A minibinder against the thioesterase YigI

The binder covers a largely helical surface of YigI, a medium/long-chain acyl-CoA thioesterase from Truepera. The site joins the target's N-terminal region to a proline-containing patch farther along the chain, mixing nonpolar side chains with polar and charged ones.

Target sequence: MLGDVDETALRTLFEELIPFNKLLGLKLERFTRTPAQVVSRLELRPEHIGNALRGMPHGGLLSALIDATAGAAAAVAVGDPERIPGVATIDMRVDYLKPAAGVQLLTTSDVMRSGSRVVVVRSELHDELGTLVALGSNVFNVAR

Starting binder: DHEDYELMRLVLMTIREMVANAVRGDVPNVFSVEELREKGRKFFKKLGEDNPDISPEKVKKWEEEFEKEFDEKIEEAKKEKEAAQ

The binder's first helix lies against target Val5, Ala9, Leu13, Leu17 and Pro81, while its second meets Thr8, Thr12 and Glu16. All structures and binding changes here come from computer prediction, not laboratory measurement. Each mutant is made from, and compared with, the best design so far, called the template.

E6P, early in the first helix, is predicted to boost binding. Glutamate touches target Gly79 and Pro81, whereas proline touches only Pro81. Nearby, binder Arg9 gains a salt bridge to target Glu82, and binder Leu10 reaches target Pro85. Proline often suits the start of a helix and may settle this one into place. The mutant becomes the template.

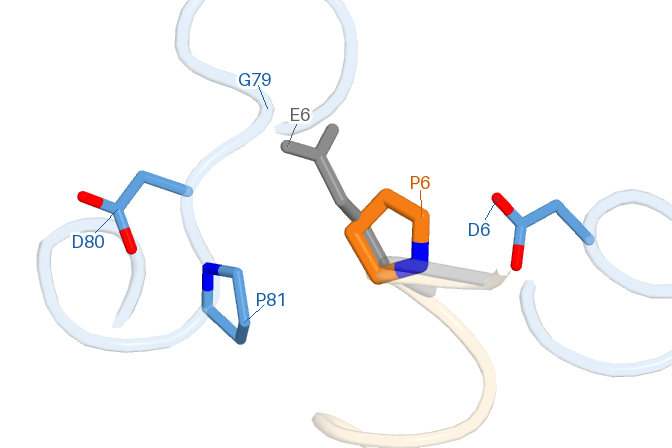
E6P beside target Gly79 and Pro81, with the old side chain gray, the new one orange and target residues blue. These views use one predicted model apiece and draw its polar contacts as dashes; some don't hold up in repeat predictions, and the text doesn't count them.

With P6W, computed binding goes down. Tryptophan extends beyond target Pro81 to Val76, Gly79 and Ile84, but the binder's recently gained contacts with target Glu82 and Pro85 disappear. The large ring probably wins its extra surface at the expense of its neighbors' fit.

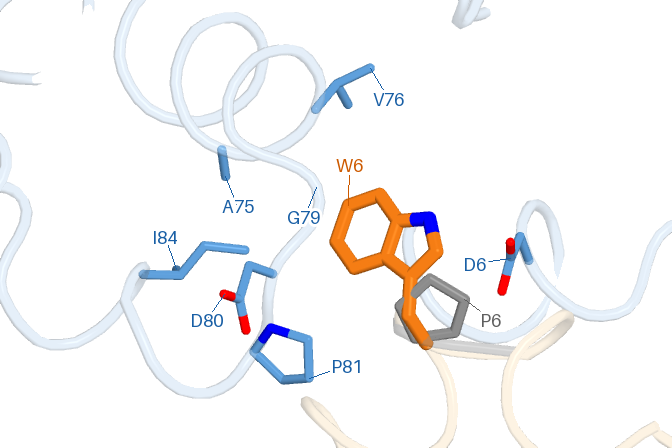
P6W with target Val76, Gly79, Pro81 and Ile84.

I15V, farther along the first helix, is predicted to be tolerated. Both side chains rest on target Leu17, so isoleucine's extra carbon seems dispensable. With no gain, the template stays as it is.

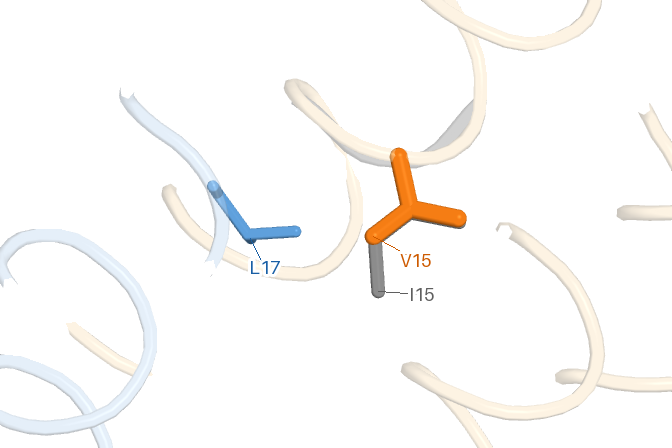
I15V next to target Leu17.

The V11M mutant also ranks about level and is not kept. In the first helix, valine meets target Ala9, while the longer methionine reaches Thr12, Leu13 and Leu17, apparently an even trade.

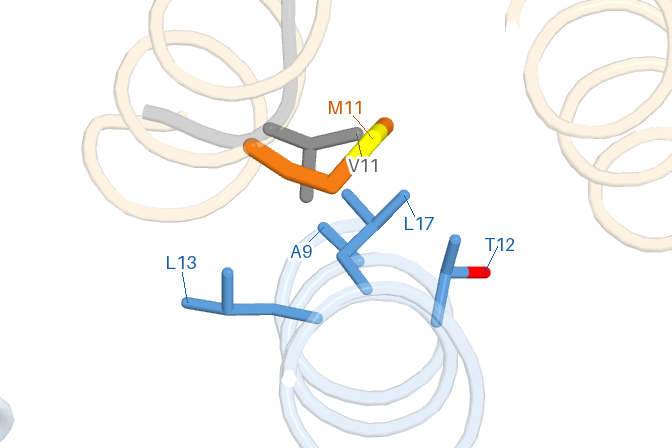
V11M among target Ala9, Thr12, Leu13 and Leu17.

M8F with F43E, one edit in each helix, ranks far worse. Binder Phe8 keeps methionine's contacts and adds target Ala9. Binder Glu43 hydrogen-bonds to target Thr12 but gives up the ring's cover of Thr8 and Ala9. A charge on this fairly nonpolar patch is plausibly costly, though either edit could contribute.

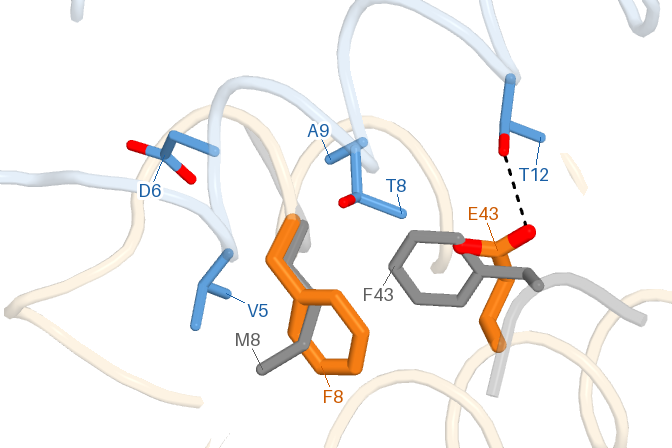
M8F and F43E with target Val5, Thr8, Ala9 and Thr12.

Combining R9E in the first helix with L47Y in the second is expected to hurt greatly. Binder Glu9 still touches target Pro81 but cannot pair with Glu82. Binder Tyr47 spreads from target Val5 onto Thr8, while binder Leu7 loses its backbone hydrogen bond to target Asp6. Charge reversal and crowding may both matter.

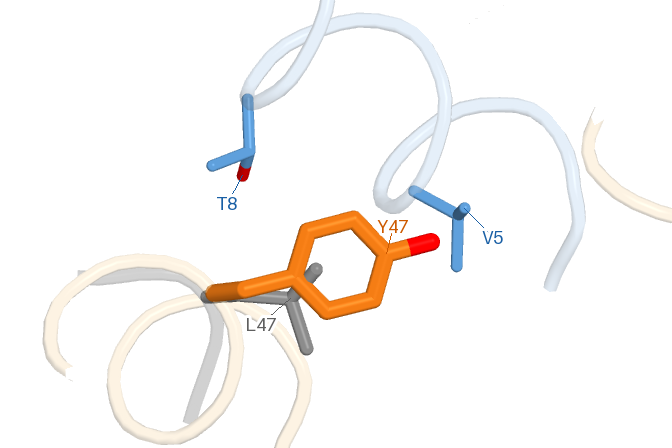
L47Y beside target Val5 and Thr8.

M8H is predicted to diminish binding. Like methionine, histidine lies against target Val5 and bonds through its backbone to Asp6, so the contacts do not explain the drop. A polar ring may simply be a poorer partner for valine.

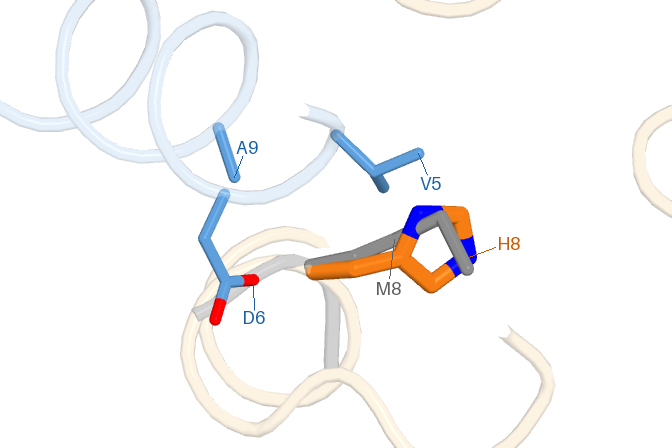
M8H near target Val5, Asp6 and Ala9.

The mutant carrying L7V and L47N ranks worse. Binder Val7 keeps target Asp6 and Leu10 and adds Ala9, and binder Asn47 remains on target Val5. Setting an amide against that nonpolar side chain is one possible cost, and valine's weaker preference for helices is another.

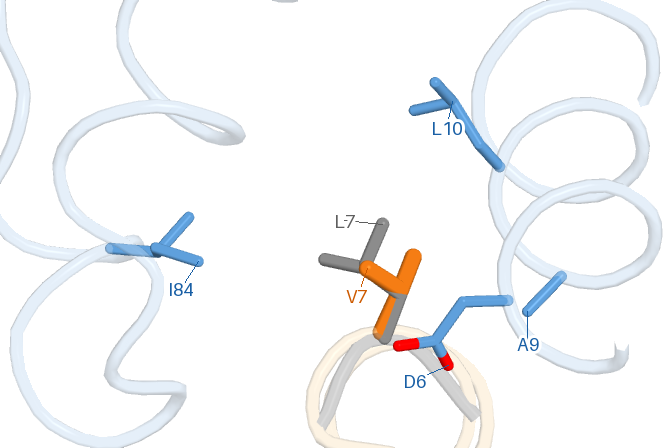
L7V with target Asp6, Ala9 and Leu10.

F43Y lowers computed binding. The ring still covers target Thr8, Ala9 and Thr12, but binder Arg9 and Phe31 part from target Glu82 and Lys22, respectively. Accommodating the hydroxyl may shift the binder enough to disturb distant contacts.

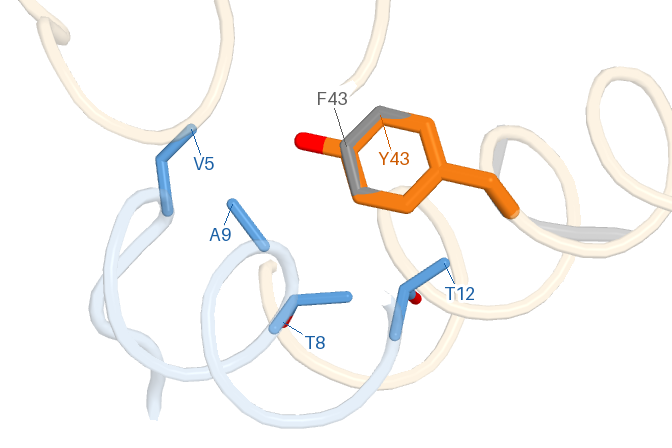
F43Y against target Thr8, Ala9 and Thr12.

L47F is predicted to be very damaging. Phenylalanine adds target Thr8 to leucine's contact with Val5, yet binder Met8 leaves Val5, and binder Leu7 loses both its hydrogen bond to target Asp6 and its contact with target Leu10. The same losses accompany tyrosine here, suggesting that an aromatic ring displaces the start of the first helix.

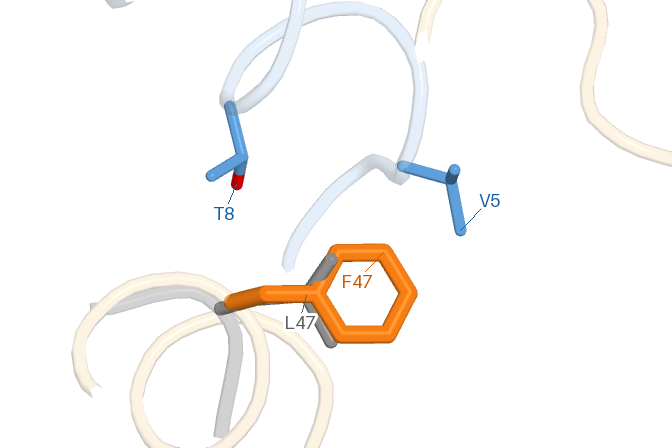
L47F beside target Val5 and Thr8.

Together, P6F and N51Q are expected to hurt. Binder Phe6 reaches past target Pro81 to Gly79 and Ile84, much as tryptophan does. In the loop after the second helix, binder Gln51 keeps asparagine's hydrogen bond to the backbone of target Asp4 but loses the one to Val5. Either larger side chain could be spoiling the fit.

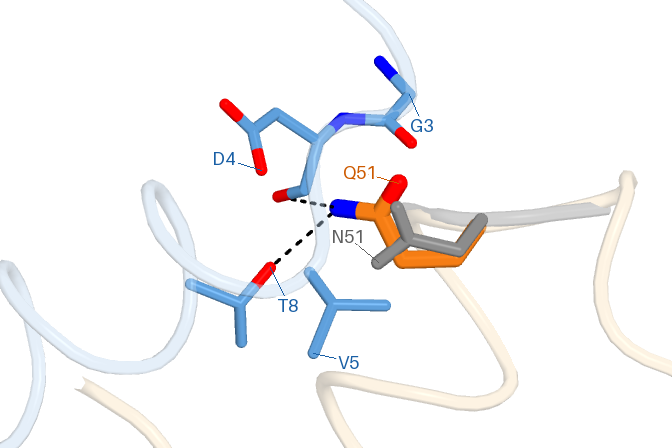
N51Q with target Gly3, Asp4, Val5 and Thr8.

Computed binding goes up with K46D and D50E, both in the second helix. Binder Asp46 largely withdraws from target Thr8, where lysine rests. Binder Glu50 preserves aspartate's hydrogen bond to Thr8, leans against it and forms a salt bridge with target Arg11. Glutamate's longer reach is a plausible explanation, although neither edit is tested alone. Both join Pro6 in the template.

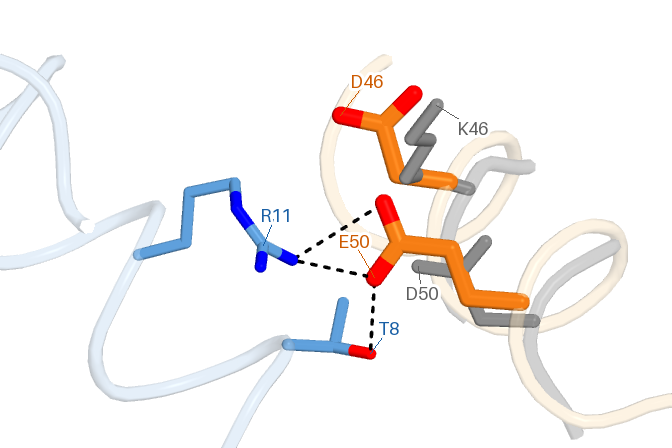
D50E and K46D with target Thr8 and Arg11.

M8L with F43L leaves computed binding about unchanged, and neither is kept. Binder Leu43 retains only target Thr12 from the ring's contacts, while binder Leu8 holds on to target Val5 and picks up Ala9. One leucine may compensate for the other, or nonpolar character may be enough at both positions.

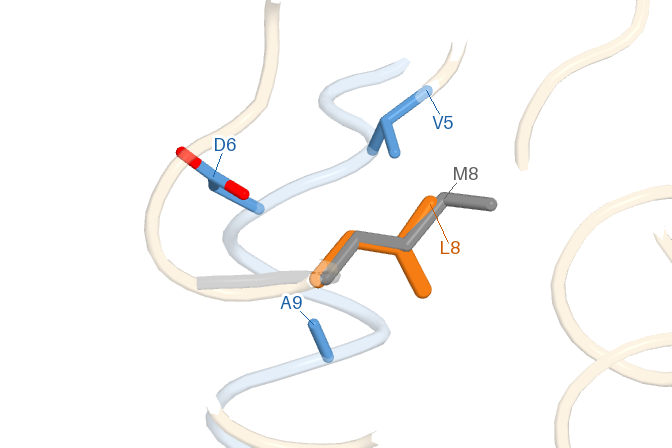
M8L near target Val5, Asp6 and Ala9.

The first-helix pair L7R and T14A ranks far worse. Binder Arg7 gains a salt bridge to target Asp6 and a hydrogen bond to the backbone of Val76, but leaves target Leu10 and approaches the like charge of Arg33. Binder Ala14 only grazes target Leu17, which threonine covers. Repulsion and lost packing may outweigh the new polar bonds.

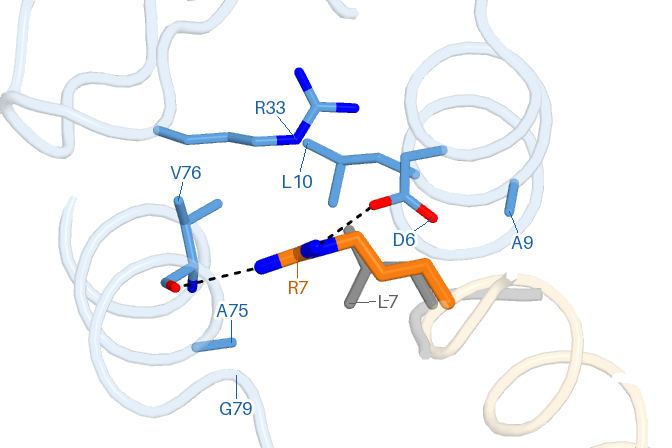
L7R among target Asp6, Leu10, Arg33 and Val76.

P6W, now paired with E50N, is predicted to diminish binding. Tryptophan again spreads over target Val76, Gly79 and Ile84, and the binder's backbone hydrogen bonds to target Asp6 are lost. Binder Asn50, shorter and neutral, gives up the bonds to target Thr8 and Arg11. Since P6W alone ranks worse on the earlier template, asparagine's share is uncertain.

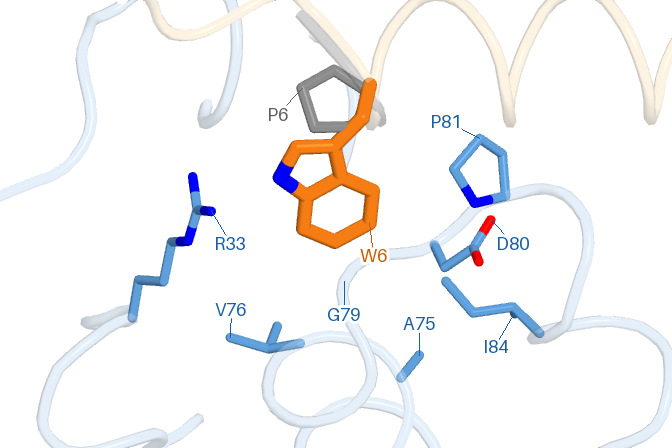
P6W beside target Val76, Gly79, Pro81 and Ile84.

With F43T, computed binding goes down sharply. Threonine hydrogen-bonds to target Thr12 but no longer covers Thr8 and Ala9, repeating the pattern of glutamate. This single edit suggests that a hydrogen bond is a poor substitute for a sizable nonpolar side chain here.

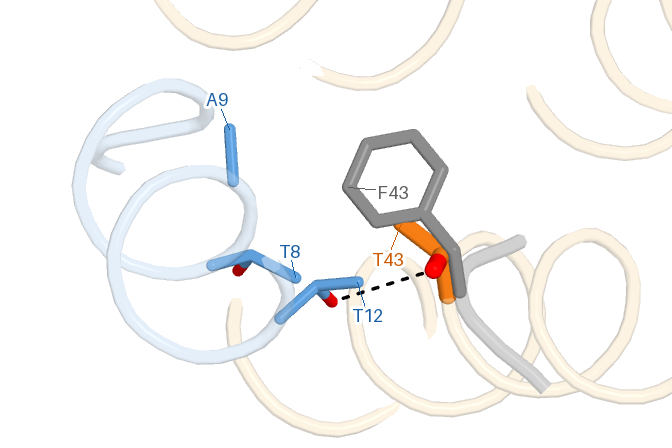
F43T with target Thr8, Ala9 and Thr12.

The L7Y and D53A mutant ranks worse. Binder Tyr7 stays on target Asp6 but exchanges Leu10 for Phe31, Val76 and Ile84. In the binder's loop, Ala53 loses aspartate's contact with target Leu2. The cost could lie in either place.

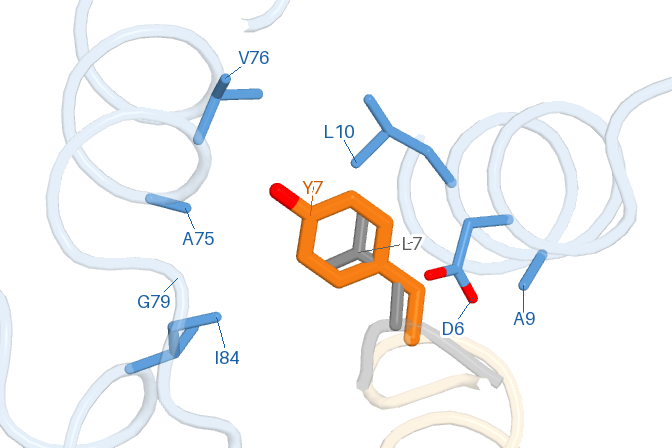
L7Y among target Asp6, Leu10, Val76 and Ile84.

F31Y, in the loop between the helices, is predicted to be tolerated, with no clear gain. The ring stays on target Pro19 and adds a hydrogen bond to the backbone of Glu16, perhaps merely replacing a bond to water. The template keeps phenylalanine.

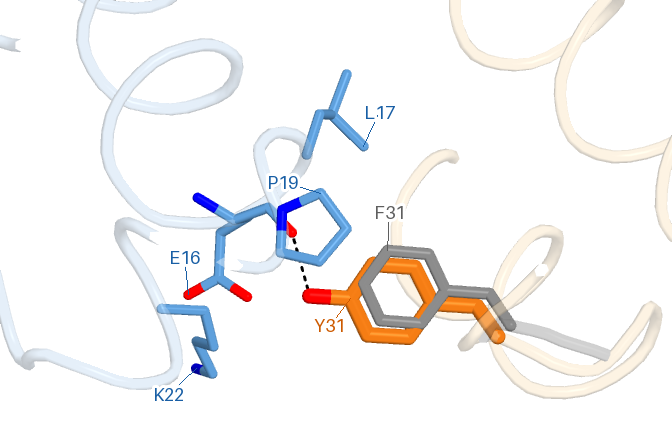
F31Y near target Glu16 and Pro19.

The best design overall carries E6P, K46D and D50E. It ranks far better than the starting binder, and its interface is predicted with confidence.

Final binder: DHEDYPLMRLVLMTIREMVANAVRGDVPNVFSVEELREKGRKFFKDLGEENPDISPEKVKKWEEEFEKEFDEKIEEAKKEKEAAQ

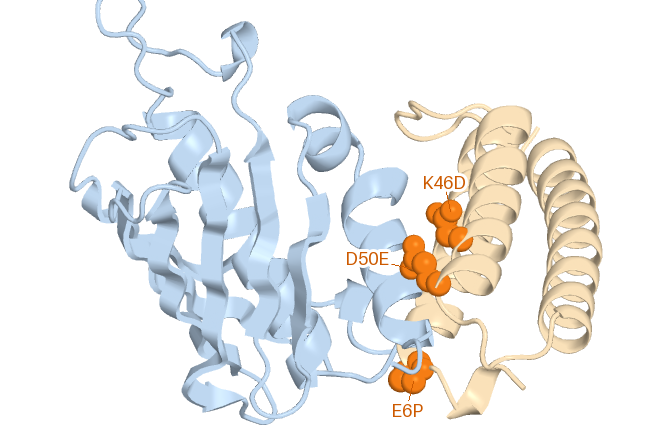
The final complex, with the target pale blue, the binder pale orange and the side chains changed by E6P, K46D and D50E as orange spheres.

The predictions favor a binder that lays closely fitted nonpolar side chains along the target's N-terminal helix. Binder Leu7, Met8, Leu10, Val11 and Phe43 form this core, with Thr14 and Ile15 covering target Leu17. Leucine is preferred at binder position 47 and proline at 6. There is room for methionine at 11, valine at 15, tyrosine at 31, or leucines at 8 and 43 together. Around the core, the favored design pairs binder Arg9, Lys39 and Glu50 with target Glu82, Glu16 and Arg11, respectively, while binder Asn51 hydrogen-bonds to the target's backbone.

In the binder, the predictions argue against aromatic rings at 6 and 47 and added polarity at 8 and 43. Less certainly, since the evidence comes from double mutants, they also discourage replacing Leu7 or breaking the outer salt bridges. On this surface, a side chain that reaches more of the target often ranks worse when its neighbors lose their own contacts.